Q: The binder is a nanobody, and its target is a bacterial DUF2442 domain-containing protein, or possibly one domain of it.

Target sequence: MQWDVVEVKLCGEYALQVRFRDGVEGRVSFLPSFFRGVFASLKDQAQFNQVRLIEGVVTWPGELDLAPDAMHDEIKRNGHWLLA

Starting design: QVQLQESGGGLVQPGSSLRLSCAASGFSDDVYSEHWVRQAPGKGPEWVSIINTISSLRNYATSVKGRFSISRDNPSKTLYLQMNSLRPEDSAVYYCARTRDLGDDPELGYDEFDYRGQGTQVTVSS

The predicted pose of the binder on its target:
């Protein structure tokens, strides 16, 4: 899919740099207020840092992910995604 | 201020399908969790389904799993509930709701969500 993620890198305390199959790229940043509900465990930096790609999807342990189409749409429109 | 409006209910026979819609109007905000909740006469509210708009998370009450499907059209910010193989016990007023929590919490009560619409009546009878 065009929104498959082909690269993800940690770039800061709570931030990711991502690049998509179609060449779109940008930064995903997380404010501390974002880490609630199913994302609460990622406030622990050691857990956040376990991010990886699984089949084009940015994923953390416990089957927690970022929807690649939503991320692609936001980064394509704004150049970045700030989650709060 | 977000306003929610449910639609798509009706009177149908057992085994039928219906697709409920929830239209949002007002400003666009980051919505992290959206829900379908139903209430039958004389009963308390029952959580039906949740979708997380940031991740791939979807969850369902055990009573509807395999028959109902929640989805969202991100550009229009419209929430849907596809209801298949409807049974008389599915008869209820169906509400959509939004919360700021990014959860899959099946225990959200009627009074614990930020916004709710007026509801749409689904009646399943032979």

How does the starting design sit on the target?

A: These structures and binding effects all come from computation, with nothing measured in an experiment. Numbering runs sequentially along each chain, not by an antibody scheme.

In the binder's CDR2 loop, Ile54 rests against the target's hydrophobic Phe34, Phe39, Trp81 and Leu83, and its backbone hydrogen-bonds to that of target Ala67. Binder Ser56 hydrogen-bonds to target Asp65, and binder Leu57 leans on target Val38. From CDR3, Arg100, Leu102 and Asp104 engage the target stretch from Phe34 to Phe39.

Q: Each candidate is compared with its parent, the best design so far. Does Y32Q leave binding intact?

A: No, it is predicted to impair binding. Tyr32 in CDR1 has no lasting target contact, yet with glutamine the binder cannot be placed reliably. The ring may support the binder's own loops, but the contacts do not explain the loss.

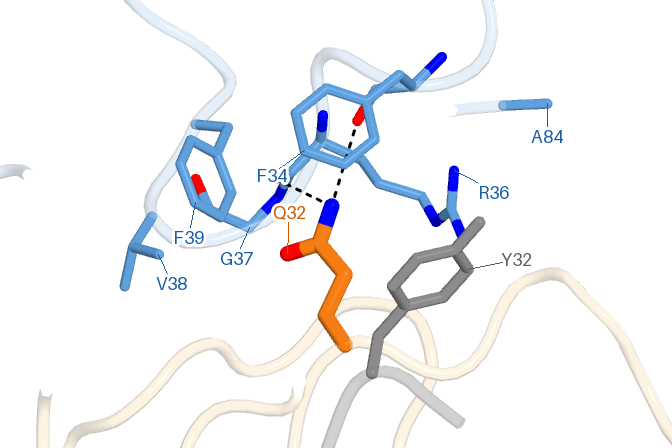
Y32Q near target Phe34, Arg36 and Phe39, with the old side chain gray, the new one orange and target residues blue. Dashes in these pictures mark polar contacts in a single prediction; the text goes by what most predictions agree on, which may be fewer bonds.

Q: Is D101Q an upgrade?

A: No, a large predicted downgrade. Asp101 in CDR3 only grazes target Arg36, and the glutamine candidate has no dependable binding position. A negative charge near that arginine may matter, or aspartate may help shape the loop.

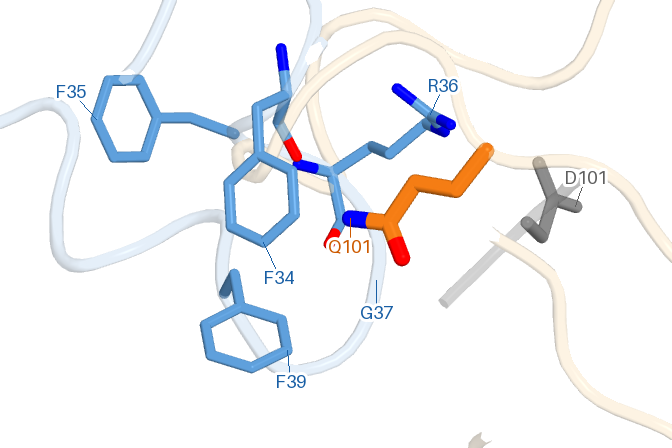
D101Q laid onto the parent's pose, near target Arg36 and Gly37.

Q: What is the predicted consequence of S56G?

A: Decline, and a steep one. Glycine removes the hydroxyl from a CDR2 residue that hydrogen-bonds to target Asp65, and the modelled complex becomes uncertain. Extra backbone flexibility could add to the cost.

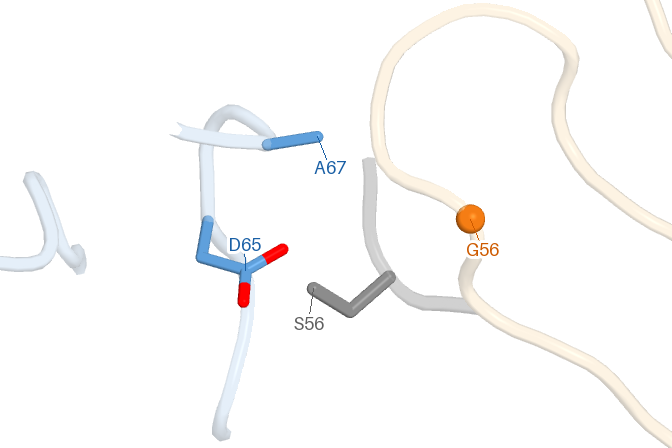
S56G laid onto the parent's pose, beside target Asp65 and Ala67.

Q: Is S56T harmful or helpful to the complex?

A: Helpful, by prediction, and this candidate becomes the parent. Threonine keeps the hydrogen bonds to target Asp65 and adds packing against Asp65 and Ala67, although binder Ile54 loses touch with target Leu83. The added methyl group probably fills spare room while the hydroxyl keeps its role.

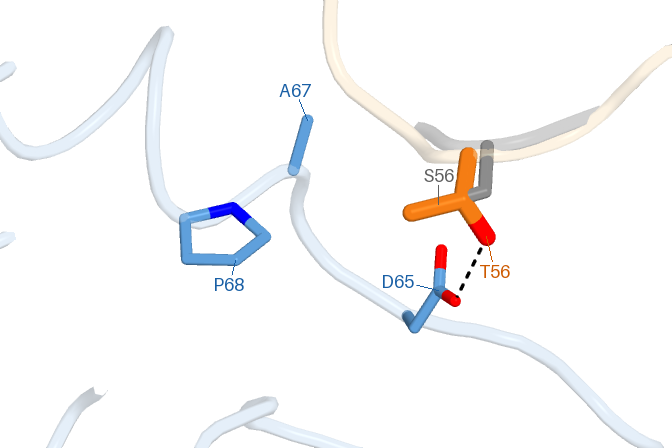
S56T beside target Asp65, Ala67 and Pro68.

Q: Does the T56Y candidate hold onto the target as well as its parent?

A: No, it is expected to hold on far less well. Threonine's fit against target Asp65 and Ala67 gives way to an unreliable placement. Tyrosine also has a hydroxyl, but its large ring probably carries that group too far out.

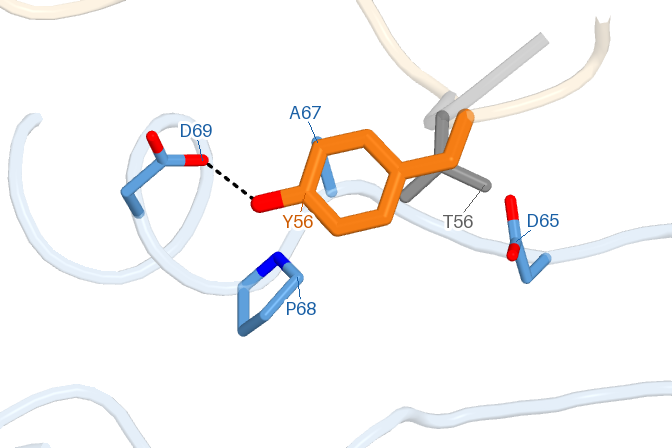
T56Y with target Asp65, Ala67, Pro68 and Asp69.

Q: Does I54W leave binding intact?

A: No, it severely impairs predicted binding. Ile54 nestles against target Phe34, Phe39 and Trp81, whereas tryptophan yields no convincing arrangement. This hydrophobic patch apparently lacks room for a double ring.

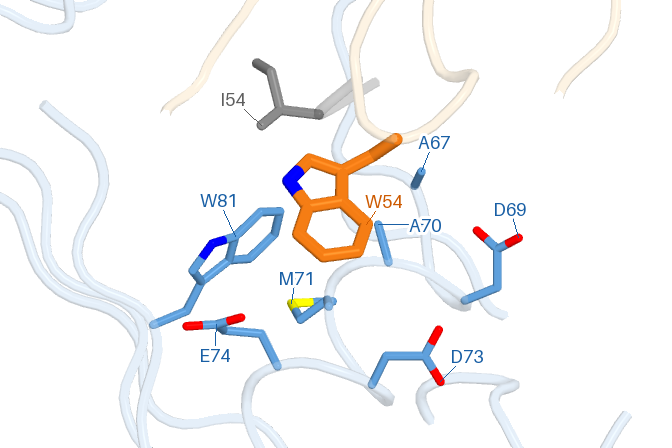
I54W laid onto the parent's pose, near target Ala67, Ala70 and Trp81.

Q: Is T56N an upgrade?

A: No, a major downgrade in the modelling. Asparagine can form hydrogen bonds, yet the binder no longer settles clearly on the target. Polarity alone seems insufficient beside target Asp65, where a hydroxyl close to the backbone fares better.

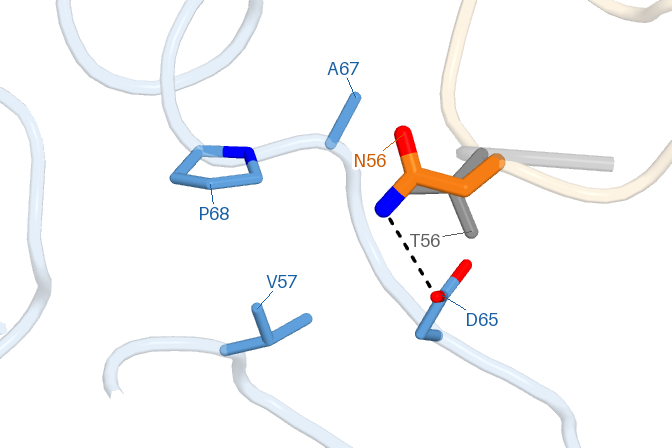
T56N near target Asp65, Ala67 and Pro68.

Q: What verdict describes the computed effect of R100G?

A: Decline. Arg100 in CDR3 makes a backbone hydrogen bond to target Arg36, despite their neighbouring positive charges. Glycine removes that repulsion but loses the bond and only brushes Arg36, perhaps because the loop loosens.

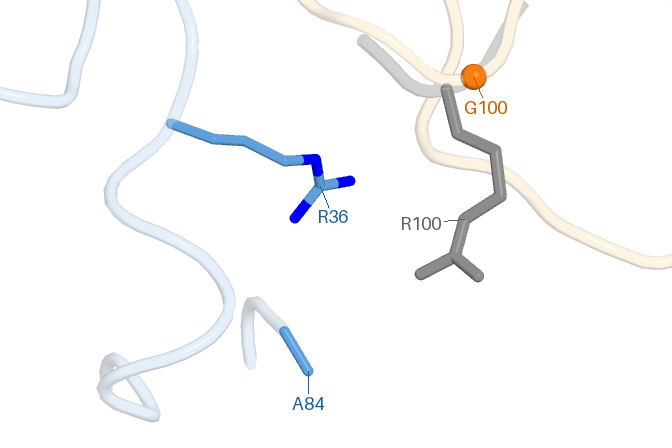
R100G with target Arg36 and Ala84.

Q: Does S55F help or harm the complex?

A: It is predicted to do great harm. Ser55 in CDR2 lightly touches target Phe39, Asp65, Leu66 and Ala67, and phenylalanine leaves the docking unresolved. Those faint contacts may mark a confined space that a ring cannot enter.

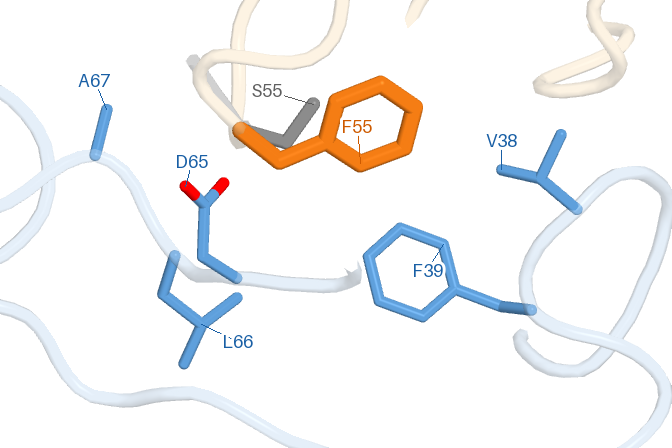
S55F among target Phe39, Asp65, Leu66 and Ala67.

Q: With V31I, does the binder hold on as well as before?

A: No, its predicted hold is weaker. Val31 in CDR1 lies against target Phe34, while isoleucine meets target Leu83 instead. Both are hydrophobic, so the longer side chain seems to trade a useful contact for a poorer one.

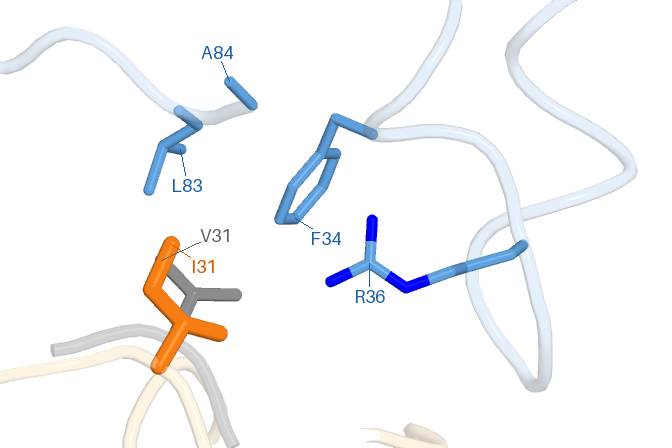
V31I near target Phe34, Arg36 and Leu83.

Q: Is binding intact after D101Y?

A: No, computed binding is badly impaired. Asp101 skims target Arg36 and Gly37, and tyrosine gives no trustworthy complex. As with glutamine, a larger, neutral replacement fares poorly, suggesting that aspartate's charge or compact shape matters.

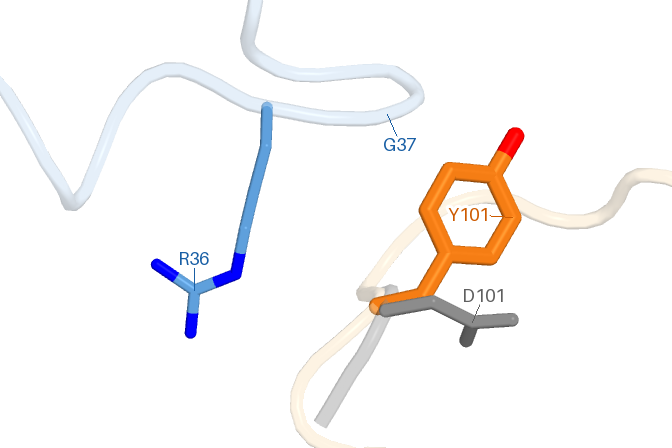
D101Y beside target Arg36 and Gly37.

Q: Is D30R an upgrade?

A: No, a predicted downgrade. Asp30 in CDR1 sits near target Glu74, also negative, so reversing the charge might seem attractive. But arginine finds no stable partner, binder Val31 loses target Phe34, and binder Leu57 loses target Val38. That lost packing may outweigh any relief from repulsion.

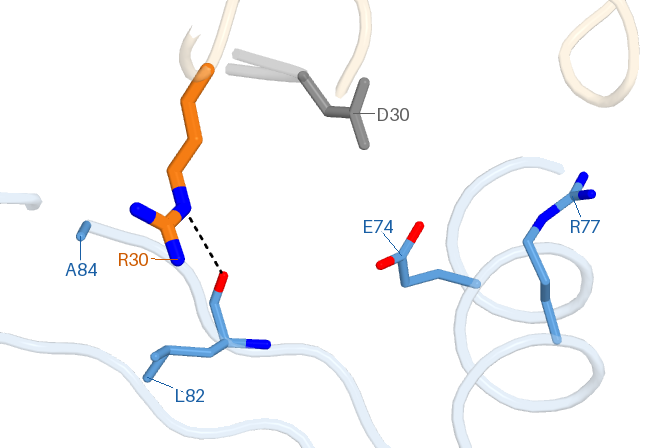
D30R near target Glu74 and Arg77.

Q: What does I54V do to predicted binding?

A: Improvement, and the change is carried forward. Valine keeps the packing against target Phe34 and Phe39 and the backbone bond with Ala67, while exchanging target Trp81 for Leu83. The smaller branched side chain may let CDR2 seat more comfortably.

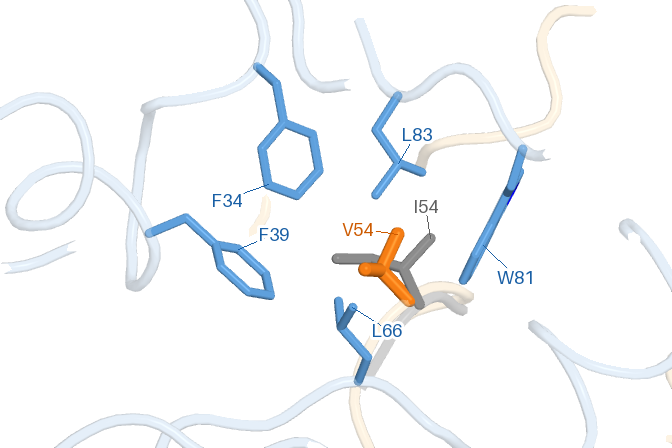
I54V among target Phe34, Phe39, Trp81 and Leu83.

Q: Is E107G harmful or helpful?

A: Neither; it is predicted to be roughly neutral, and the parent stays. Neither glutamate nor glycine makes a persistent target contact at this CDR3 position, consistent with a side chain that contributes little.

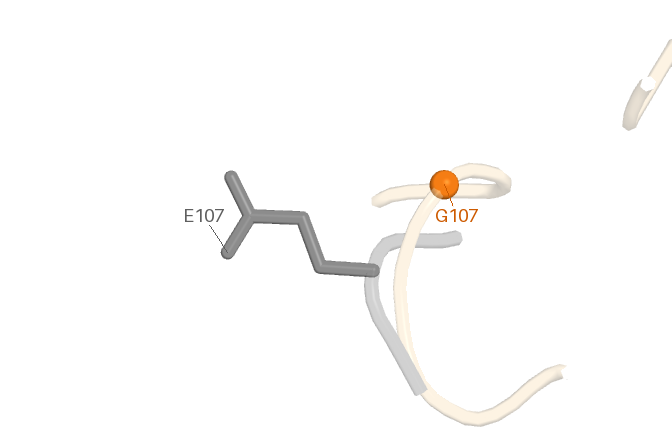
E107G, with no target residue close enough to be drawn.

Q: Does the D104W candidate keep as good a hold on the target?

A: No, its modelled hold is weaker. Asp104 in CDR3 rests on target Val38, a contact tryptophan fails to keep, and binder Val54 shifts from target Leu83 to Trp81. The large ring presumably cannot sit where aspartate does.

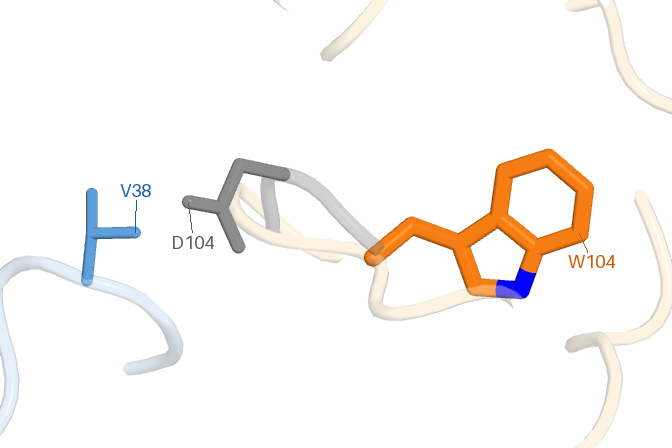
D104W beside target Val38.

Q: Does D105G leave binding intact?

A: Yes, and it improves predicted binding, making this the new parent. Neither residue at this CDR3 position steadily contacts the target, but binder Val31 gains a backbone hydrogen bond to target Arg36 and packing against target Leu83. The benefit looks indirect, with glycine's flexibility or the removed charge possibly letting neighbouring loops settle.

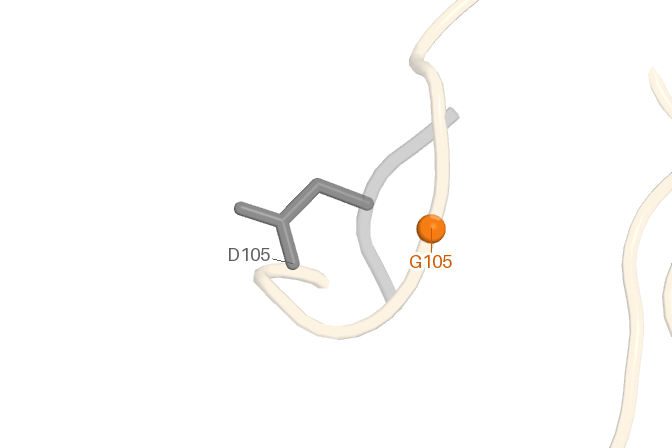
D105G, with no target residue near enough to show.

Q: Is S55I an upgrade?

A: No, a large computed downgrade. In this parent Ser55 fits against target Phe39 and Asp65, and isoleucine leaves the binder's position in doubt. Together with the phenylalanine result, that suggests a need for something small, and perhaps polar.

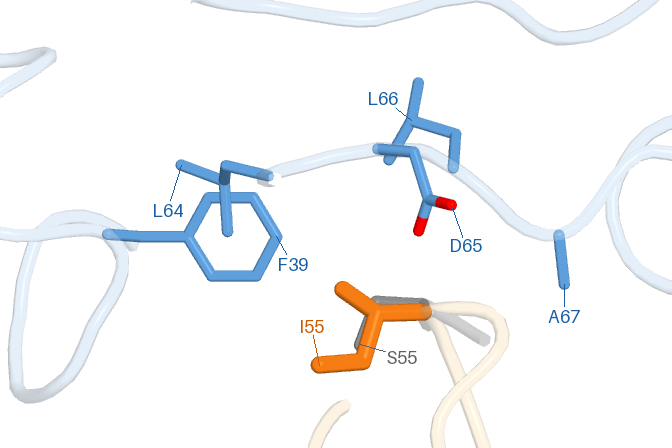
S55I near target Phe39, Asp65 and Leu66.

Q: Which word sums up the predicted effect of V54I?

A: Decline, so valine stays. Isoleucine retains valine's contacts and adds target Trp81, yet fares worse, in agreement with the earlier comparison. Touching more of the target need not mean fitting better, and the extra bulk may crowd the patch.

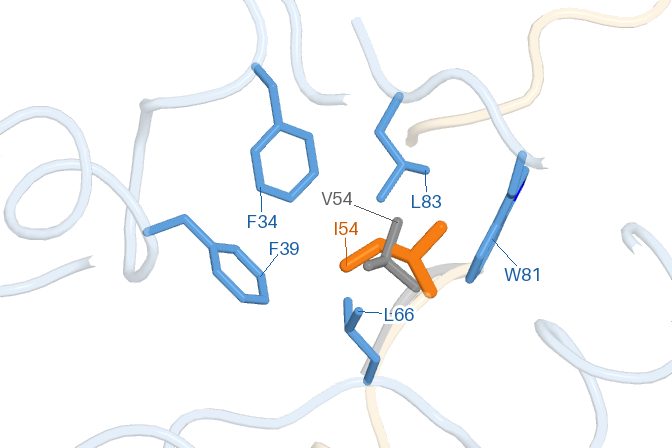
V54I among target Phe34, Phe39, Trp81 and Leu83.

Q: Is D104V harmful or helpful to the complex?

A: Very harmful, according to the prediction. Valine might seem a natural partner for target Val38, but it hardly reaches the residue that aspartate lies against. Binder Asp30 also loses its proximity to target Glu74, hinting at a wider shift. Since tryptophan also loses the Val38 packing, aspartate may help maintain the loop's shape.

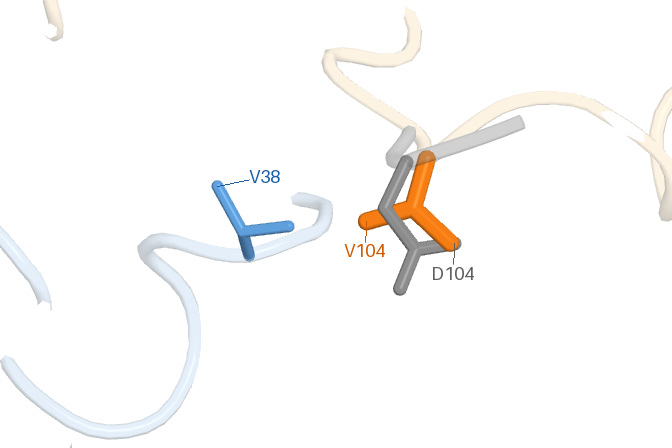
D104V beside target Val38.

Q: Which design comes out best overall?

A: The one carrying I54V+S56T+D105G. It is predicted to bind far better than the starting design, and its interface is modelled with confidence.

Final sequence: QVQLQESGGGLVQPGSSLRLSCAASGFSDDVYSEHWVRQAPGKGPEWVSIINTVSTLRNYATSVKGRFSISRDNPSKTLYLQMNSLRPEDSAVYYCARTRDLGDGPELGYDEFDYRGQGTQVTVSS

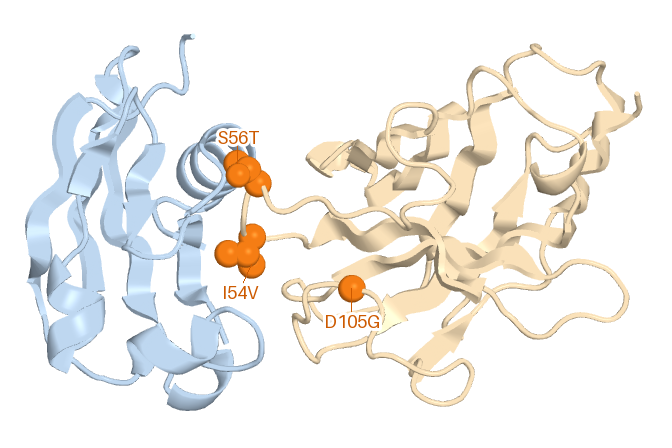
The whole final complex, with the target pale blue, the binder pale orange and the side chains changed by I54V+S56T+D105G as orange spheres.

Q: What does this target want from a binder?

A: The predictions favor compact hydrophobic side chains on the target patch formed by Phe34, Phe39 and Leu83. At binder positions 31 and 54, valine does better than isoleucine. Beside target Asp65, they favor a small serine at binder position 55 and a short hydroxyl-bearing side chain at 56, preferably threonine.

Backbone hydrogen bonds help carry the interface too, linking binder Val54 to target Ala67, binder Val31 and Arg100 to target Arg36, and binder Leu102 to target Val38. Leu102 also lies against target Phe34 and Arg36, and the binder's framework Asn74 meets target Ala70, though no candidate tests either position.

In CDR3, the predictions favor keeping Arg100, Asp101 and Asp104, with glycine at 105. They argue against bulky side chains at binder positions 54 to 56, and against assuming that a residue with little target contact, such as Tyr32 or Asp101, is free to change. Nor is a nearby like charge reason enough to replace binder Asp30 or Arg100, since the replacements tried lose other contacts and weaken predicted binding.